# Fitting a minibinder to a GIY-YIG domain-containing protein

The site on this GIY-YIG domain-containing protein poses a mixed chemical problem. A helix exposes leucine and isoleucine side chains among polar neighbours, while lysines and arginines put positive charge nearby. A binder has to cover the hydrophobic surface without stranding the polar groups around it. All structures and binding effects here are computed, and none is measured.

Target sequence: MTINNQKSLNNELCKIKNKPPTWSLYIVQTRFGHWYTGITVDVARRIATHQAGKGAKNLKGKGPLMLIHQQQVGTKSDASKLEYAIKKLPRAKKEAYVAAFKEGVNTAEFVKS

Starting minibinder, 65 residues: DMPLYFDKNGYWFAYLDKNGNPFVAKVSKETFNLIMDVYEYRKPESEEEAEELAELIVEAIKKYQ

Computed backbone of the complex, before any changes:
């Protein structure tokens, strides 16, 4: 490693230190039609892990998985709160939530306590 | 546990992901201490958070080293 490459690496590490990840919420559908809601900092990587059978235990053997929905949320706390609220919704309300989000409608009413 | 190690041969970042894929890189003492600072500042609390942070560091090492 050269001195210039070391400085570049250290600059990137400082950026990583100071830029906490944004958490996203996602919903996948199994081959059986079941919806699974989760949170992650990288939806594409998380879905790939699930597709390889190395993700959540309740998704093993249920591929191929189809990504139904994703949205950036923010902090892990905020994403976790949204995840909990969405998991409580019956399937029809989950579908209505996803549709409203796609239309750009305020979705707060779907996940009010 | 942070994926940081040192021995008589130097300072190391060594990460084994949940799929069993290893990554090992020798780093300078300055880089080692900065990675330690990253972990102390970010304080990953879950396996997923720790994995995401380690992957960012792996990609940075691959890009610049």
């Amino acid at each position: 490693m050269t001195i210039n490459n070391q400085k570049s690496l250290n600059n990137e590490l400082c950026k990583i230190k100071n830029k906490p990840p944004t958490w996203s919420l996602y919903i996948v559908q199994t081959r059986f039609g079941h919806w699974y809601t989760g949170i992650t900092v990288d939806v594409a990587r998380r879905i790939a892990t699930h597709q390889a059978g190395k993700g959540a235990k309740n998704l093993k053997g249920k591929g191929p998985l189809m990504l139904i929905h994703q949205q950036q949320v923010g902090t892990k706390s905020d994403a976790s709160k949204l995840e909990y609220a969405i998991k409580k919704l019956p399937r029809a309300k989950k579908e209505a939530y996803v549709a409203a989000f796609k239309e750009g409608v305020n979705t707060a009413e779907f996940v009010k306590s | 546990d942070m994926p940081l190690y040192f021995d008589k041969n130097g300072y190391w970042f060594a990460y084994l992901d949940k799929n069993g894929n290893p990554f090992v890189a020798k780093v300078s003492k300055e880089t080692f201490n900065l990675i330690m600072d990253v972990y102390e500042y970010r304080k990953p609390e879950s396996e997923e958070e720790a994995e995401e942070l380690a992957e960012l560091i792996v990609e940075a090492i691959k890009k610049y080293q």

The binder meets the target mainly through two helices. Each candidate is built on, and compared with, the best design so far, called the current lead. Substitutions always refer to the binder.

## L34→V, E51→Y, E52→H and L56→Q

It seems from the prediction that the variant with L34→V, E51→Y, E52→H and L56→Q binds more strongly than the starting design. In helix 1, the smaller V34 keeps target N10 and L13 but lets go of C14. In helix 2, Y51 lies against target R45, where glutamate had no steady partner. H52 gives up a salt bridge to that arginine, stays on target V41 and reaches P21. Q56 rests on target I16, as leucine did. The credit cannot be divided here, and all four substitutions enter the current lead.

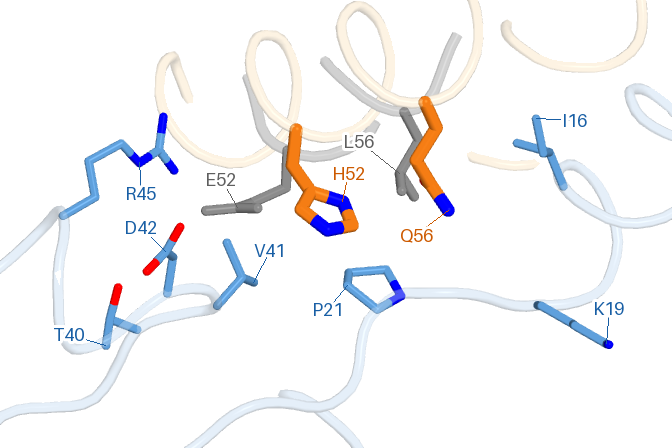
E52→H and L56→Q near target I16, P21, V41 and R45, with old side chains gray, new ones orange and target residues blue. These views use one predicted model apiece and draw its polar contacts as dashes; the text counts only contacts that most of the models share.

## K18→E

K18→E is a predicted gain for binding. This binder loop position holds a positive charge close to target R45, and glutamate replaces that pairing with a salt bridge. Relief of repulsion plausibly helps in this background. E18 is carried forward.

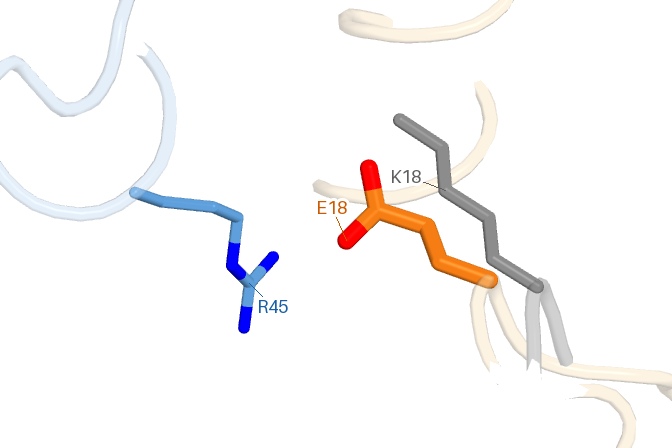
K18→E beside target R45.

## V38→T, Y41→V and E48→D

The set V38→T, Y41→V and E48→D, placed in the current lead, leaves predicted binding about where it was. In helix 1, T38 keeps target K17 but loses I16, and V41 keeps K17 but cannot hydrogen-bond to N18. In helix 2, D48 retains the hydrogen bonds to target T40 and the V41 backbone, with less packing. A new salt bridge from binder D37 to target K17 may offset these losses. The lead is unchanged.

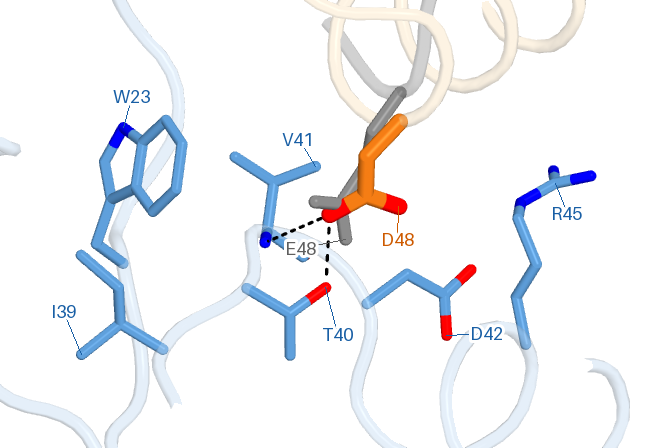
E48→D near target T40 and V41.

## E30→Y

E30→Y in the binder: likely a far poorer binder than the current lead. The helix 1 glutamate hydrogen-bonds to target Q6, and with tyrosine no reliable bound arrangement emerges. The ring may be too bulky to reproduce that polar contact. E30 stays.

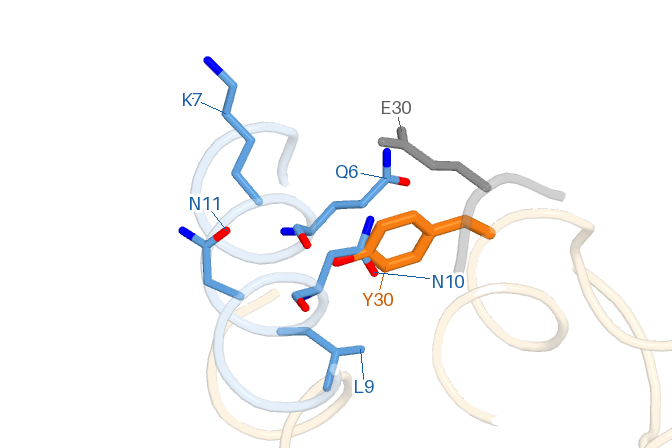
E30→Y overlaid on the lead's pose, near target Q6 and N10.

## Y39→I, E48→D and A60→P

With the current lead as baseline, Y39→I, E48→D and A60→P together raise predicted affinity. Neither residue at position 39 in helix 1 has a steady target contact. D48 keeps the hydrogen bond to target T40 but releases V41. Late in helix 2, where alanine touched only target E12, P60 also covers L9 and L13. Binder K63 gains a salt bridge to target E12.

Proline often disrupts helices, but its ring may suit this hydrophobic patch, although its effect is not isolated. All three substitutions are carried forward.

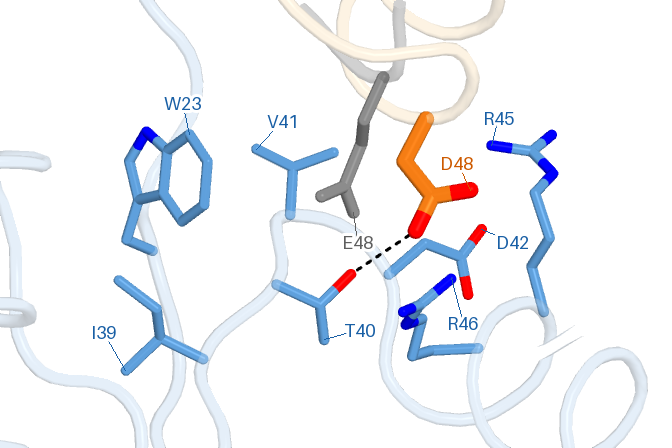
E48→D with target T40, V41 and R45.

## Y41→V

The Y41→V variant, set against the current lead, is predicted to be a weaker binder. Both side chains touch target K17, but valine offers less surface to the lysine's aliphatic stem. The salt bridge from binder E55 to target R45 also disappears. Either could contribute, and the earlier neutral set may have masked this cost. Y41 stays.

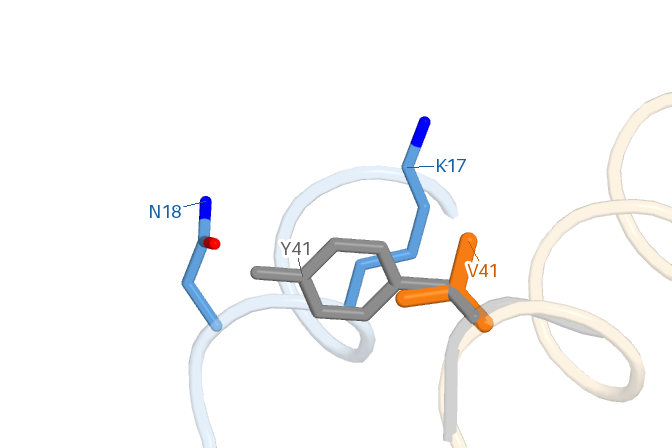
Y41→V beside target K17 and N18.

## I57→A

In the model, the I57→A variant seems to bind far less strongly than the current lead. I57 in helix 2 sits against target L13, and alanine yields no dependable complex. Trimming the side chain probably leaves a hydrophobic gap, and may also loosen the binder's fold. I57 is retained.

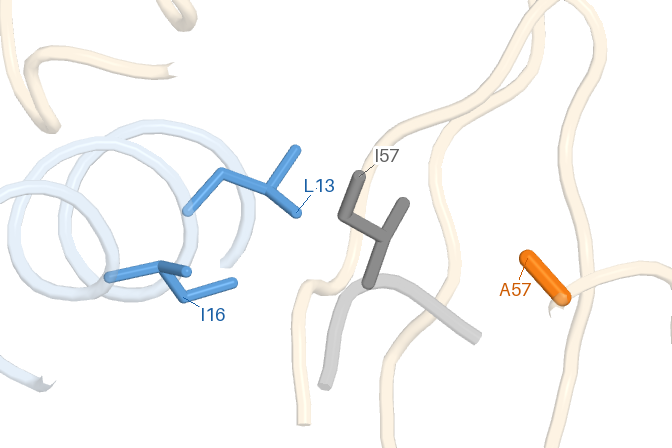
I57→A superimposed on the lead's pose, with target L13 and I16.

## Q56→L

Q56→L is a computed loss for binding. Both residues contact target I16, but the lead's glutamine also hydrogen-bonds to the backbone of target K19, which leucine's side chain cannot do. This reversal isolates one of the first substitutions and suggests that the polar tip matters. Q56 stays.

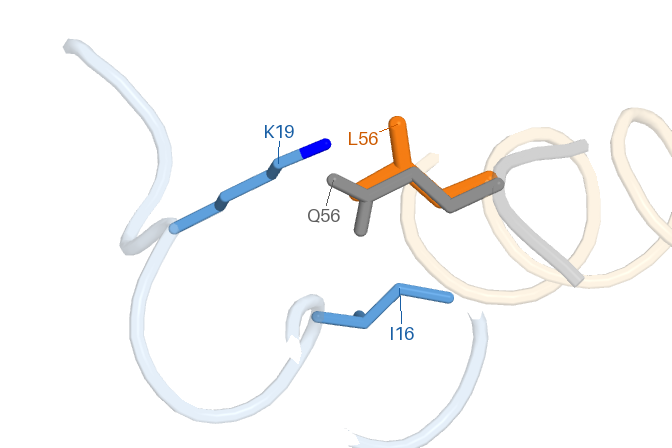
Q56→L near target I16 and K19.

## Y41→V, H52→Y, E55→D and P60→A

Introducing Y41→V, H52→Y, E55→D and P60→A into the current lead shifts predicted binding unfavorably. Y52 extends from target P21 to V41 and D42, and D55 preserves the salt bridge to target R45. However, A60 loses target L9 and L13. Binder V41 still touches target K17, but this substitution already scores poorly alone, so the proline's share is unclear. None is kept.

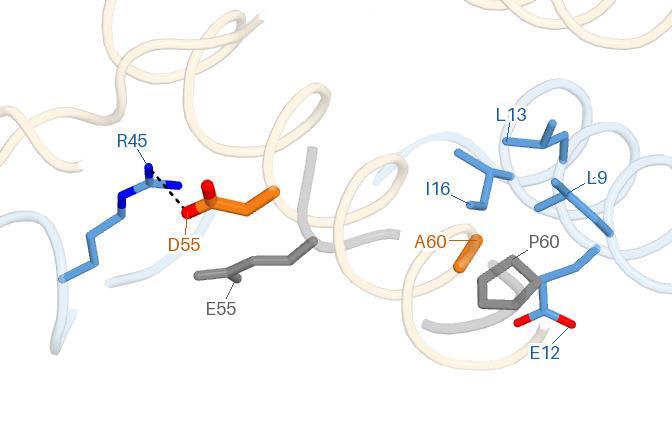
P60→A and E55→D with target L9, E12, L13 and R45.

## Y64→F

Y64→F in the binder: likely on par with the current lead. At the end of helix 2, phenylalanine covers target N5, S8, L9 and E12 just as tyrosine does, but loses the hydrogen bond to E12. Some salt bridges also shift or drop out. The hydroxyl appears dispensable while the ring remains. The lead keeps Y64.

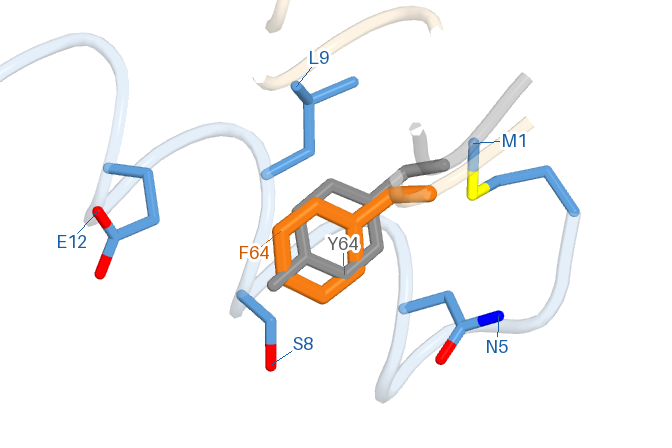
Y64→F against target N5, S8, L9 and E12.

## E18→K

Relative to the current lead, E18→K keeps predicted affinity near baseline. The salt bridge to target R45 is lost, and lysine finds no steady partner. Binder E47 and D48 now pair with R45, while E55 lets go. These substitute carboxylates may explain why the earlier advantage of glutamate does not recur. E18 remains.

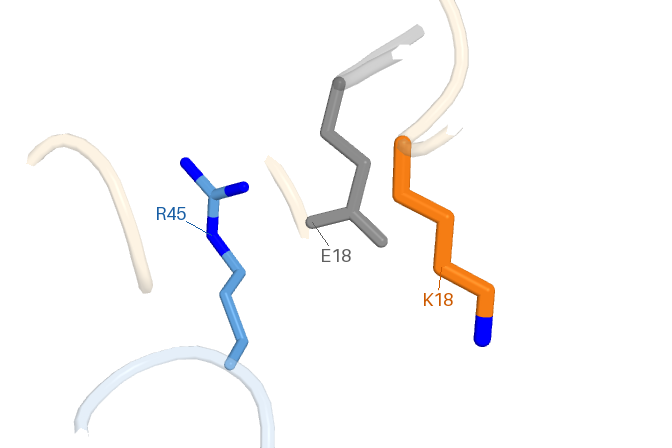
E18→K next to target R45.

## V38→H, R42→Q and E49→D

The variant with V38→H, R42→Q and E49→D is modelled as a much weaker binder than the current lead, with no well-defined placement. In the lead, V38 contacts target I16 and K17, R42 hydrogen-bonds to the backbone of target I16 and K19, and E49 touches target W23 and pairs with K76. Histidine may crowd its site, and the shorter glutamine and aspartate may fall short. The set is dropped without a single cause identified.

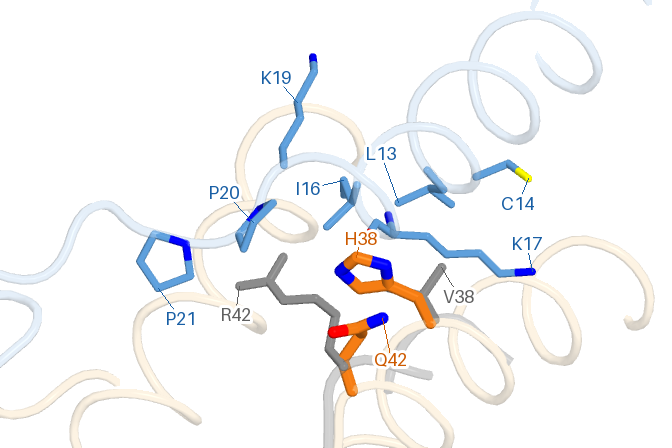
R42→Q and V38→H laid onto the lead's pose, near target I16, K17 and K19.

## E30→M, T31→Q, V38→A and E55→R

It seems that combining E30→M, T31→Q, V38→A and E55→R gives far weaker predicted binding than the current lead. No convincing complex forms. The substitutions disturb E30's hydrogen bond to target Q6, T31's fit against target L9 and N10, and V38's cover of target I16 and K17. R55 also puts positive charge where glutamate paired with target R45. Any of these could matter, and none is kept.

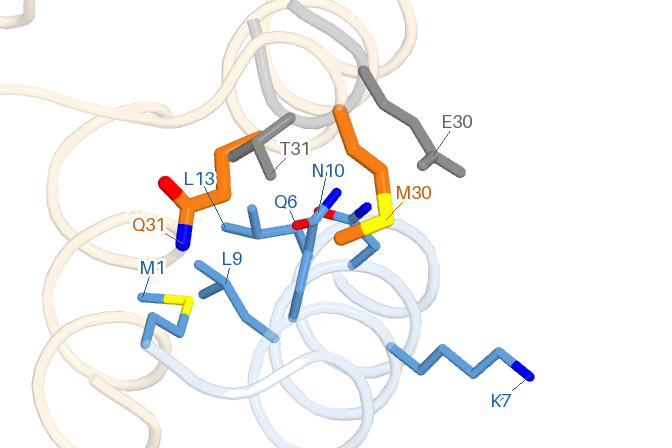
T31→Q and E30→M overlaid on the lead's pose, with target Q6, L9 and N10.

## Y41→L, D48→E and Y64→Q

Together, Y41→L, D48→E and Y64→Q are a large predicted loss for binding, leaving the binder's position uncertain. Earlier leads accommodate glutamate at position 48 beside target T40. Suspicion therefore falls more on removing the aromatic rings from target K17 and from the surface around target L9. The lead stands.

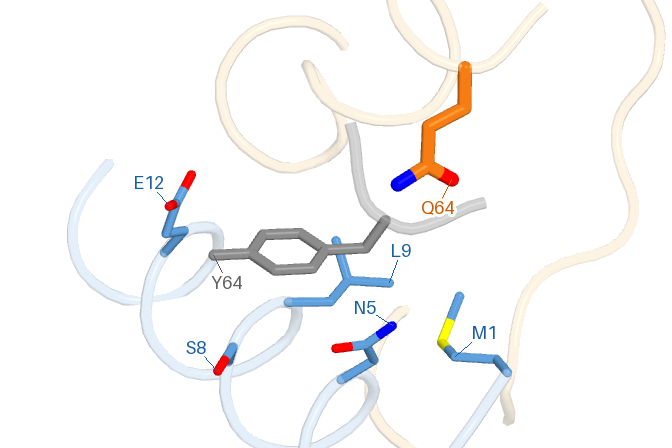
Y64→Q placed on the lead's pose, near target N5, S8, L9 and E12.

## E30→D, D48→M and Y64→L

E30→D, D48→M and Y64→L, when placed in the current lead, shift computed binding sharply downward. No trustworthy docking emerges. D30 may not reach target Q6, methionine is a poor hydrogen-bond partner for target T40, and leucine lacks a flat face for the patch around target L9. These effects are not separated, and the set is discarded.

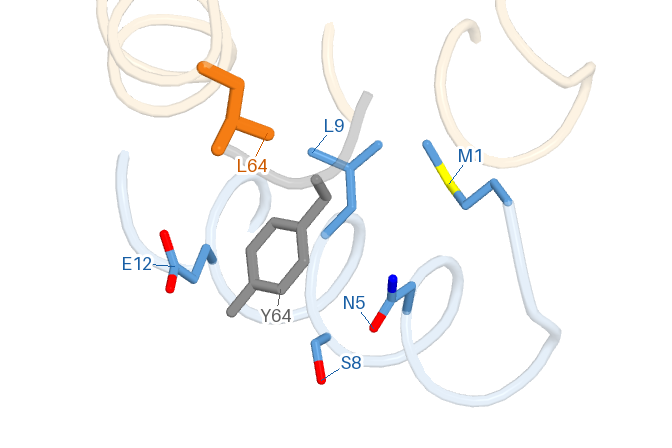
Y64→L superimposed on the lead's pose, with target S8, L9 and E12.

## Y51→E

Y51→E in the binder: likely much poorer than the current lead, with no settled bound arrangement. Tyrosine lies against target R45, and although glutamate complements that charge, it makes no steady contact from this position in the starting design. An aromatic face may suit the arginine better here. Because the starting design docks with E51, the severity probably depends on the other substitutions. Y51 stays.

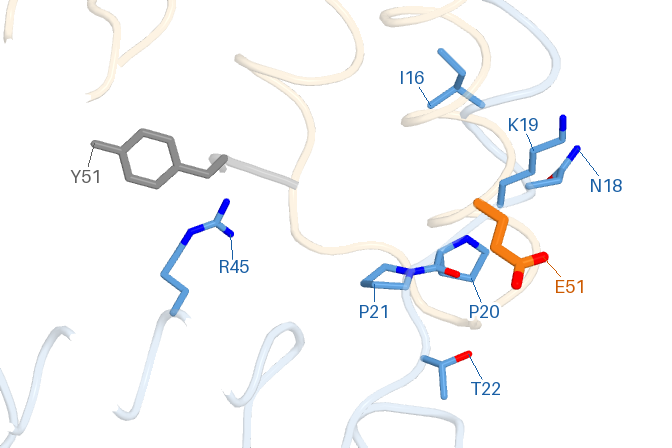
Y51→E laid onto the lead's pose, near target P21 and R45.

## I35→S, Y41→S and Q65→R

Against the current lead, I35→S, Y41→S and Q65→R greatly lower predicted affinity, and the complex is no longer reliably modelled. The serines remove helix 1 surface that covers target L13 and K17. Terminal Q65 only grazes target M1, so the lost packing is the likelier cause. None is adopted.

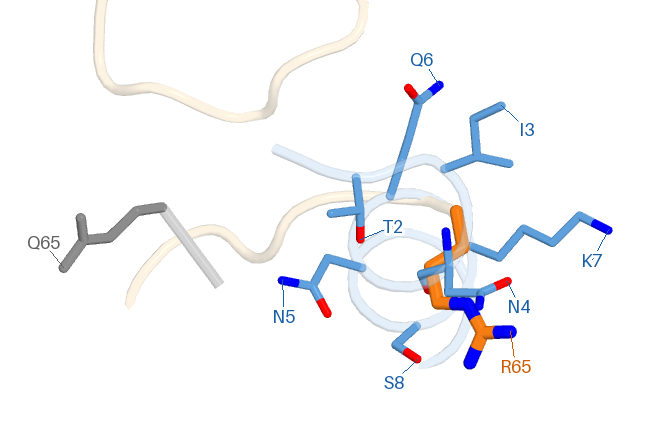
Q65→R overlaid on the lead's pose, near target N4, N5 and Q6.

## E18→Y, E30→Y and I35→W

The variant with E18→Y, E30→Y and I35→W, set against the current lead, is expected to bind far more weakly. It has no clear binding mode. Y18 cannot form a salt bridge with target R45, and W35 may crowd target L13. However, E30→Y alone is already severely damaging in an earlier lead, so little can be concluded about the other two. The lead is unchanged.

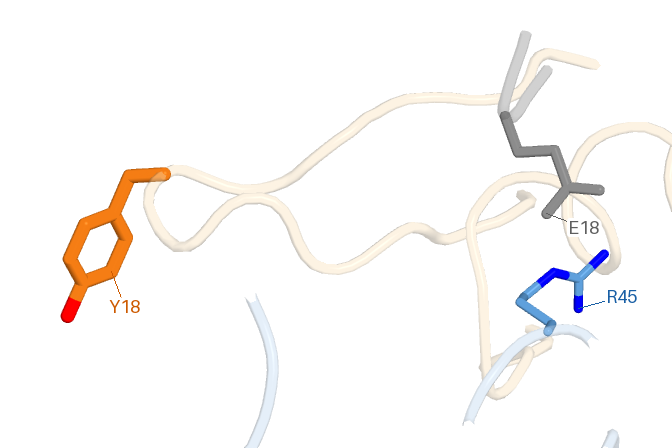
E18→Y placed on the lead's pose, beside target R45.

## S28→V, E49→L, I57→L and K63→Q

The variant with S28→V, E49→L, I57→L and K63→Q seems, by prediction, to bind much less strongly than the current lead. It finds no secure placement. Valine removes the loop hydroxyl near target Q6, L49 and Q63 forfeit salt bridges to target K76 and E12, and L57 changes the shape facing target L13. The individual costs are unknown, and the set is dropped.

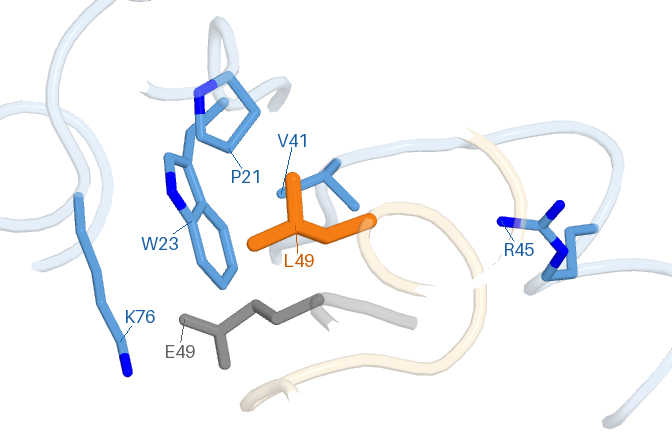
E49→L superimposed on the lead's pose, with target W23 and K76.

## The resulting design

The best design carries K18→E, L34→V, Y39→I, E48→D, E51→Y, E52→H, L56→Q and A60→P. It is predicted to bind far better than the start, through a confidently modelled interface.

Final sequence: DMPLYFDKNGYWFAYLDENGNPFVAKVSKETFNVIMDVIEYRKPESEDEAYHLAEQIVEPIKKYQ

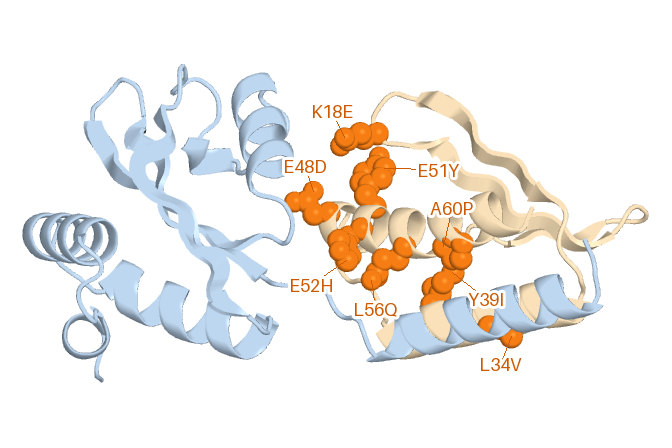
The final complex, with the target pale blue, the binder pale orange and side chains that differ from the start as orange spheres.

## What this target wants from a binder

The predictions favor close hydrophobic cover of target L9, L13 and I16. Binder V34, I35, V38, I57 and P60 supply it, with the clearest evidence for I57. They also favor aromatic rings at its edges: binder Y41 on target K17, Y51 on target R45, and tyrosine or phenylalanine at binder position 64 near target L9.

Among polar residues, the predictions favor binder E30 facing target Q6 and binder Q56 reaching the target K19 backbone. Binder T31, R42 and D48 add hydrogen bonds to target N10, the I16 and K19 backbone, and T40, respectively, though their individual value is not established. Carboxylates complement target K17, R45 and K76, and the acidic partners of R45 appear partly interchangeable.

The predictions disfavor shrinking binder positions 41 and 57, placing tyrosine at 30, or replacing the glutamine at 56 with leucine. They also warn against choosing by charge alone: at binder position 51, tyrosine is strongly preferred to glutamate, even beside an arginine.